# Editing an antibody Fv against a Streptomyces LuxR-family regulator

The target was a LuxR-family regulatory protein from Streptomyces, possibly a single domain of it.

Target sequence: MANCRCANGLIEPLTQRELDVVRLVARGRTNEELSTELYVTLSTVKTHLGNIQRKLATRNRVEIAAWAWENGICTGDQD

Starting Fv: VH: QVQLVESGGGVVQPGRSLRLSCASSGFTFSDSAFHWVRQPPGKGLEWVAFIDEDGSQKYYSDSVKGRFTISRDNSKNTVYLQMNSLRAEDTALYYCARDTEDSDGRLQMEYWGQGTLVTVSS VL: EIVLTQSPSSLSASVQDRVTITCRASQVVRDNLAWFQQKPGKAPKLLIYAASRLQSGVPSRFRGSGSGTDFTLTISSLQPEDFATYYCQQGSLSNPTFGGGTKVDIK

Folding the sequences together gives this model.
């Protein structure tokens, strides 16, 4: 298990799709990779990121990734 | 009420060009993303190209990249496929497919036209 | 490129049989897998998207299942109108690919 804690302390919880985005951002995905892997347009990716940034009070994708690892929204394990 | 009608197919020699059109009605065209998908006679489906709602996101299969260009004219509710340097293996029925979105914005190729046939032969 | 291998390539079955078609991906695919039905001379029709979600207006005898690399379309009670070719399609937006198809003949 990763050292991150769970996300259950949020005032407004992430939706399942937003959580999918957070996990991929934590793995270093670009907006284009998010779009292709989640089968959504880039416009939709940007909407999800904006909602995530508001809910997490983060300013950018680097802070989203940091939040994910700090809060246990990562796989934690490899192999 | 959703209608997609492809046109512009025909018989052409290798190396020539064609432009396909997909005229549409019955929905808000500017909100929709589209694909071209082709099917050689008697064979399976092969994806060709994608364009998003404002034309800023475009993708092509490796088999057509550099030769085909997808575009759209939102004032005419029409998607285009410019096919240059045509080859015999481009012979196929070409479908236009419109994506719809679920509540999470996930795309599905829900609506299809009946296709326009392109035959590339000497 | 993600290659989708469908099996069988063709089958014959009787009305009311349970029919199972498989689609194996060459790489892990998220739940972005769709199933299409195509009757001769017609455009493909979307049956299932997101691996298991039934498209509106599609009879409930169609069911999609699976995850990762192995996916299945099941027709629980085959009807005469189900004579068609079935394609799986993975939803990587930059390079969607289709399986080779499975022809279902009703006997």

The site centred on the target's Y39, V40 and T41 loop and nearby helical residues, including E32, S35, T36, E37 and L42. Binder residues are marked HC (heavy chain) or LC (light chain), and unmarked residues are the target's. Numbering is sequential along each chain. No binder here was made or tested; all structures and outcomes were computed.

## Step 1: LC S to H at position 92

Histidine replaced LC S92, which grazed T36 and Y39. Predicted binding suffered greatly, and no reliable pose emerged. The ring may have been too bulky here. The starting design remained the parent, the best design so far.

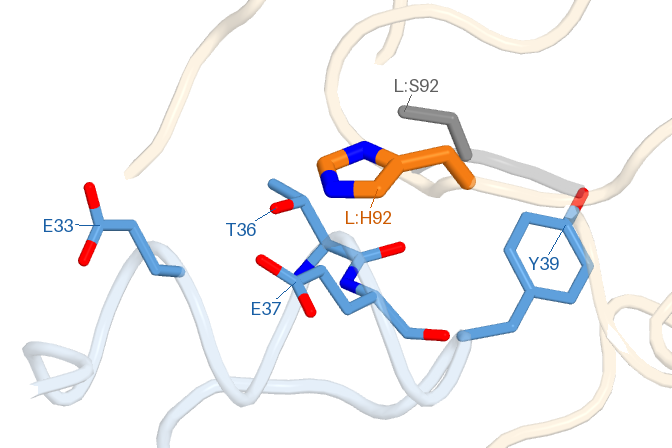
LC S to H at position 92 on the parent's pose, near T36 and Y39 (old side chain gray, new orange, target blue). These views use one predicted model apiece and draw its polar contacts as dashes; the text follows the consensus of the predictions, so the two can differ.

## Step 2: HC E to R at position 101; LC V to I at 29, S to N at 92

HC E101 brushed T44, LC V29 had no steady contact, and LC S92 grazed T36 and Y39. In the model, the variant seemed to bind less strongly than the parent, which was kept. The pose changed: HC R101 packed against K46 with a backbone hydrogen bond, while LC N92 and, faintly, LC I29 met R54. No single edit could be blamed.

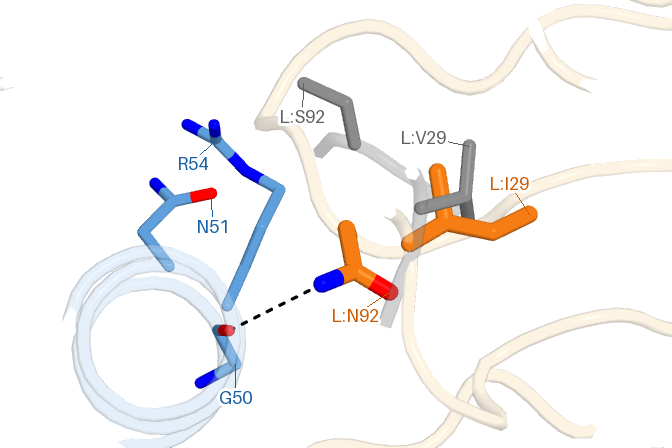
The edits at LC 29 and 92 near G50, N51 and R54, with the parent laid onto the variant's pose.

## Step 3: HC E to H at position 53, D to A at 99; LC R to K at 30

HC E53 skimmed T41 and S43, and HC D99 skimmed Y39. LC R30 formed a salt bridge with E37, rested on L24 and lay near R29. Together, the edits loosened predicted binding and were dropped. Lysine kept the positive charge, but without a dependable pose the cause stayed unclear.

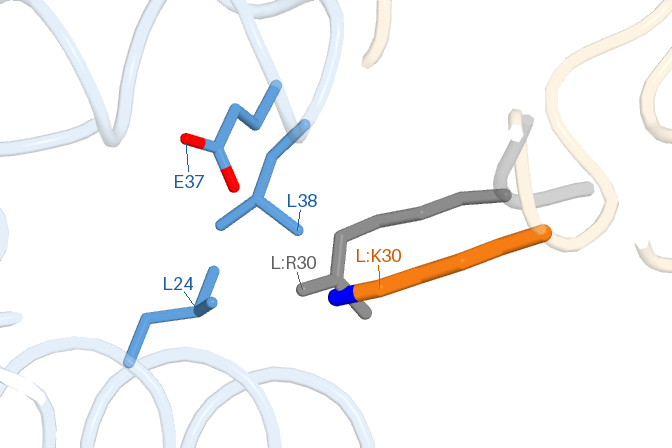
LC R to K at position 30 on the parent's pose, near L24, E37 and L38.

## Step 4: HC A to P at position 33, Q to L at 108; LC S to N at 92

Neither HC A33 nor HC Q108 touched the target steadily, and LC S92 only grazed T36 and Y39. Predicted affinity stood above the parent's, and all three edits were carried forward. LC N92 now packed against T36, HC P33 brushed T41, and HC L108 made no steady contact. Asparagine's longer reach may have helped, as may proline's rigidity, but their effects were not separated.

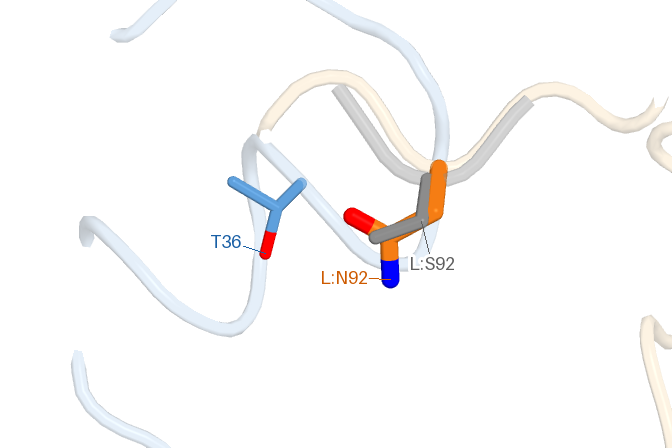
LC S to N at position 92, beside T36.

## Step 5: HC E to R at position 101

Arginine replaced HC E101, which lightly touched T44. The edit hurt computed binding badly and was discarded. The model could not place the variant reliably. Reversing the charge with a longer side chain may have disturbed CDR-H3, the binder loop lying across Y39 to T41.

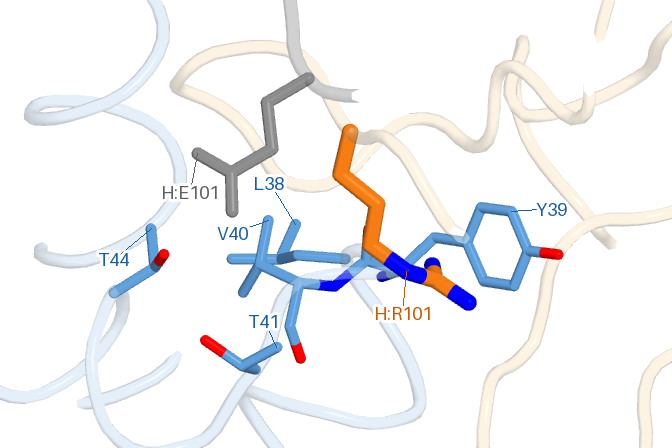
HC E to R at position 101 on the parent's pose, near Y39, T41 and T44.

## Step 6: HC Q to M at position 57, E to S at 101, G to T at 105

HC Q57 lay against L42 and hydrogen-bonded to its backbone and to S35. HC E101 grazed T44, and HC G105 grazed Y39, V40 and T44. Affinity was estimated to be far lower than that of the parent, which stayed. No trustworthy pose appeared. Methionine cannot replace glutamine's hydrogen bonds, a plausible cost, though either CDR-H3 edit could also have mattered.

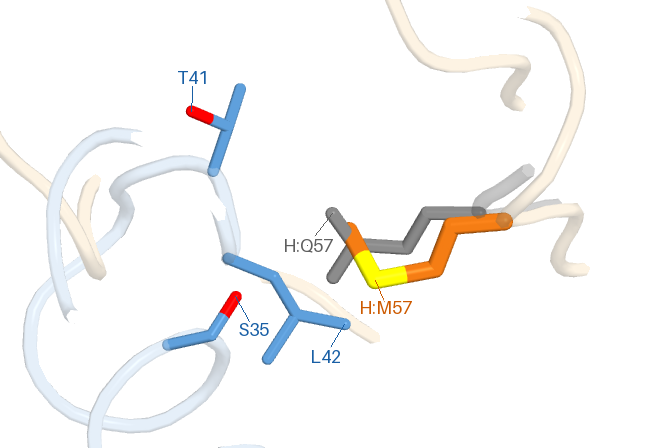
HC Q to M at position 57 on the parent's pose, near S35, T41 and L42.

## Step 7: LC L to I at position 93

Isoleucine replaced LC L93, which nestled against T36 and Y39 and shared a backbone-to-backbone hydrogen bond with T36. Predicted binding suffered severely, so leucine stayed. The pose was uncertain. Isoleucine has the same atoms but branches closer to the backbone, which may have spoiled the close approach that this bond needs.

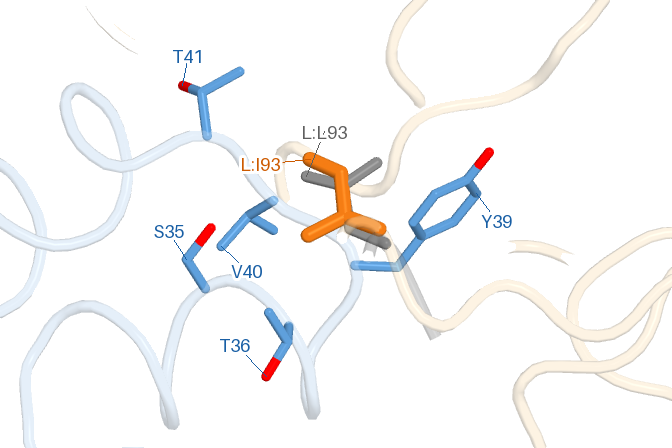
LC L to I at position 93, near S35, T36 and Y39.

## Step 8: HC D to L at position 99

Leucine replaced HC D99, which had no steady target contact in this parent. The modelled variant seemed to bind more strongly and became the new parent. HC L99 made no steady contact either, but Y39 changed hydrogen-bond partners, from LC Q89 to HC H35. The benefit was probably indirect. Burying a charge is costly, and a nonpolar residue may have better suited the binder's surface around Y39.

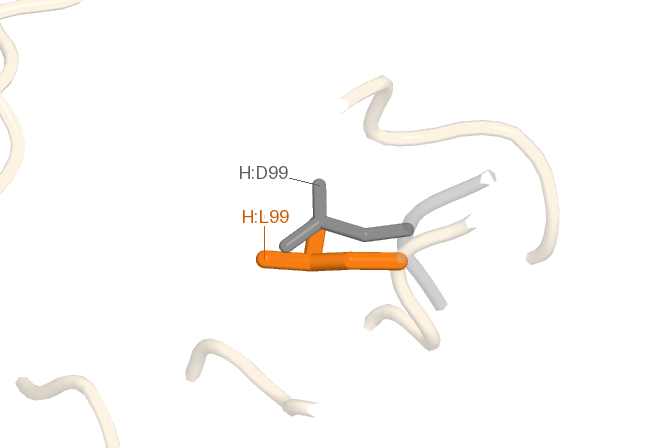
HC D to L at position 99, with no target residue near enough to draw.

## Step 9: HC E to A at position 101, L to I at 107; LC R to E at 30

HC E101 skimmed T41 and T44. HC L107 covered Y39, V40 and T41, its backbone hydrogen-bonded to that of Y39. LC R30 paired with E37, near R29. The edits greatly loosened predicted binding and were dropped. No pose was convincing. LC E30 may have repelled E37, and branching at HC 107 may have strained the backbone bond, but neither was tried alone.

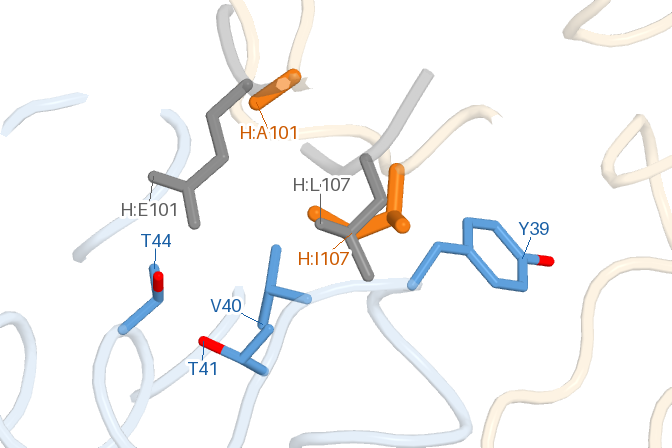
The edits at HC 101 and 107, near Y39, V40, T41 and T44.

## Step 10: LC N to D at position 92

Aspartate replaced LC N92, which rested against T36. Predicted affinity stood about level with the parent's, and asparagine was retained. LC D92 only brushed T36 and Y39. The two residues are similar in shape, so size seemed to matter more here than charge or firm packing.

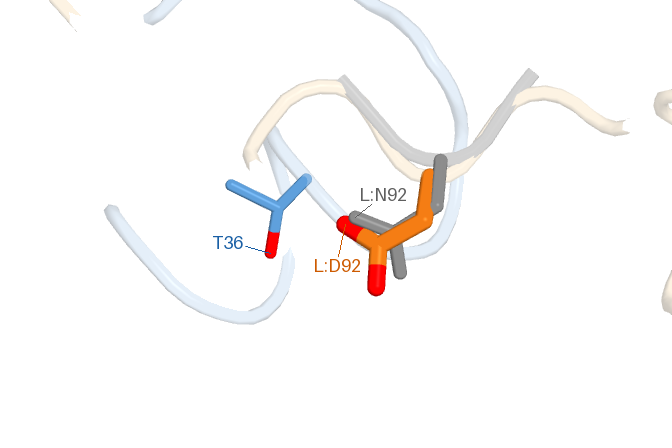
LC N to D at position 92, beside T36.

## Step 11: HC E to Q at position 53, M to N at 109; LC L to I at 93

HC E53 grazed T41 and HC M109 grazed Y39, while LC L93 held T36 and Y39. The combination hurt computed binding greatly and was set aside, with no reliable pose. Given step 7, isoleucine could have sufficed, leaving the HC edits hard to judge.

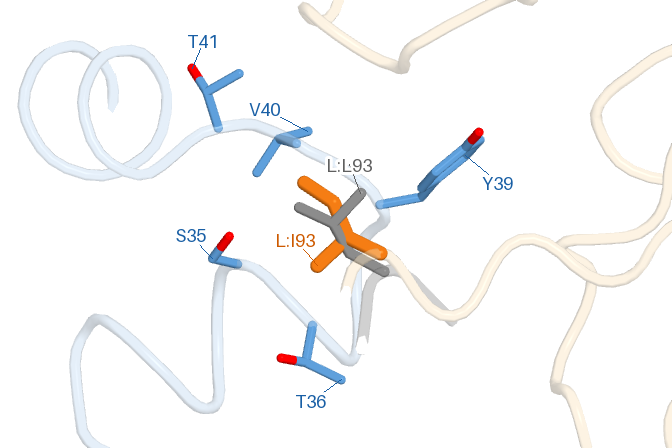
LC L to I at position 93, near T36, Y39 and T41.

## Step 12: LC L to I at position 93

Isoleucine was tried alone in the parent carrying HC L99, where LC L93 still engaged T36 and Y39. Affinity was estimated to be far lower, and the parent stayed. The pose was again unresolved, suggesting that the need for leucine's shape had persisted.

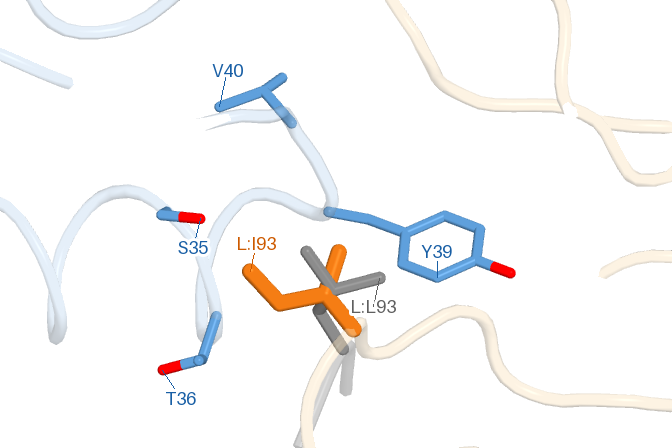
LC L to I at position 93 on the parent's pose, near T36 and Y39.

## Step 13: HC D to N at position 104, G to R at 105; LC L to D at 93

HC D104 lay against R17, its backbone hydrogen-bonded to H48. HC G105 skimmed Y39, V40 and T44, and LC L93 held T36 and Y39. Predicted binding suffered heavily, and the edits were discarded. No dependable pose emerged. A charge replacing leucine's nonpolar surface was one likely cost, and crowding at HC 105 possibly another.

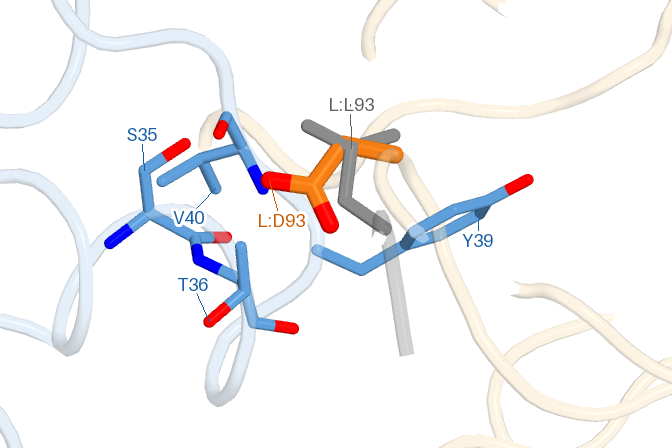
LC L to D at position 93 on the parent's pose, near T36 and Y39.

## Step 14: HC R to N at position 106; LC L to M at 93, S to M at 94

HC R106 sat near the similarly charged R17, LC L93 held T36 and Y39, and LC S94 pressed on T36. The modelled variant seemed to bind far less strongly than the parent, which remained. It could not be placed confidently. Any relief of repulsion was perhaps outweighed by two long methionines fitting poorly around T36.

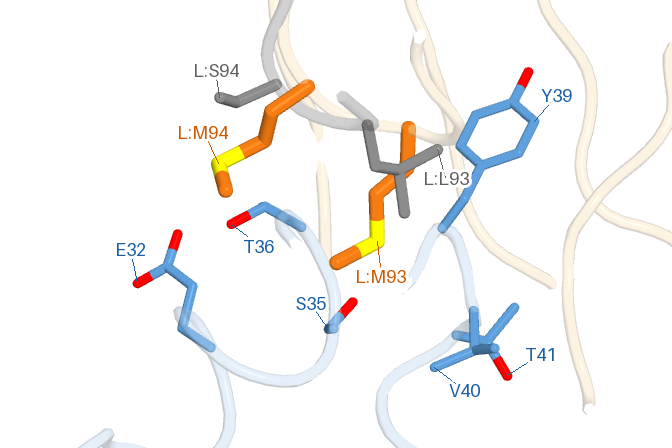
The edits at LC 93 and 94 on the parent's pose, near E32, T36 and Y39.

## Step 15: HC Q to W at position 57

Tryptophan replaced HC Q57, the hydrogen-bond partner of S35 and the L42 backbone. The edit sharply loosened predicted binding and was dropped. HC W57 packed against E32 and L42 but made neither bond. The HC H35 bond to Y39 also vanished, along with the packing of HC Y59 against E32 and HC D104 against R17. New hydrogen bonds from HC E101 to T41 and T44, and HC R106 packing against R17, apparently failed to compensate. The large ring probably shifted the interface.

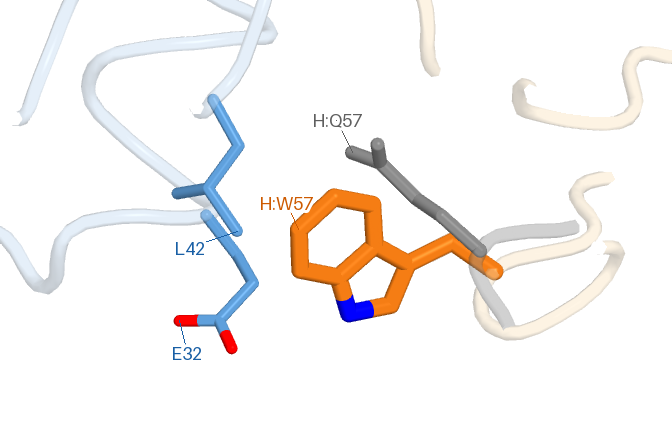
HC Q to W at position 57 near E32 and L42, with the parent laid onto the variant's pose.

## The resulting design

The best design came from step 8 and carried HC P33, HC L99, HC L108 and LC N92. It was predicted to bind far better than the start, with moderate confidence in its interface.

Final Fv: VH: QVQLVESGGGVVQPGRSLRLSCASSGFTFSDSPFHWVRQPPGKGLEWVAFIDEDGSQKYYSDSVKGRFTISRDNSKNTVYLQMNSLRAEDTALYYCARLTEDSDGRLLMEYWGQGTLVTVSS VL: EIVLTQSPSSLSASVQDRVTITCRASQVVRDNLAWFQQKPGKAPKLLIYAASRLQSGVPSRFRGSGSGTDFTLTISSLQPEDFATYYCQQGNLSNPTFGGGTKVDIK

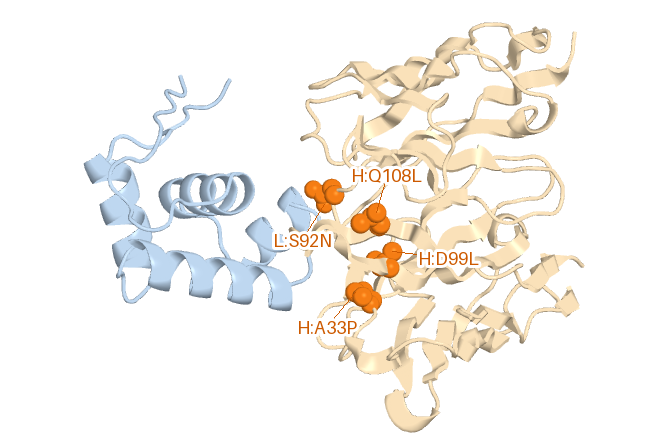
The final complex, with the target pale blue, the binder pale orange and side chains differing from the start as orange spheres.

## What this target wants

The predictions favored preserving the grip on T36 and Y39, where LC L93 and HC L107 combined nonpolar packing with backbone hydrogen bonds. Around them lay polar partners: HC Q57 for S35 and L42, HC Y59 for E32, HC H35 for Y39, HC D104 for R17 and H48, and LC N32 and positive LC R30 for E37. Among these, single edits supported leucine at LC 93 and glutamine at HC 57; the others rested on modelled contacts or combined edits.

Predicted gains came beside those contacts, favoring nonpolar leucine at HC 99 and accommodating a compact polar residue at LC 92. The predictions argued against isoleucine at LC 93, histidine at LC 92, tryptophan at HC 57 and arginine at HC 101.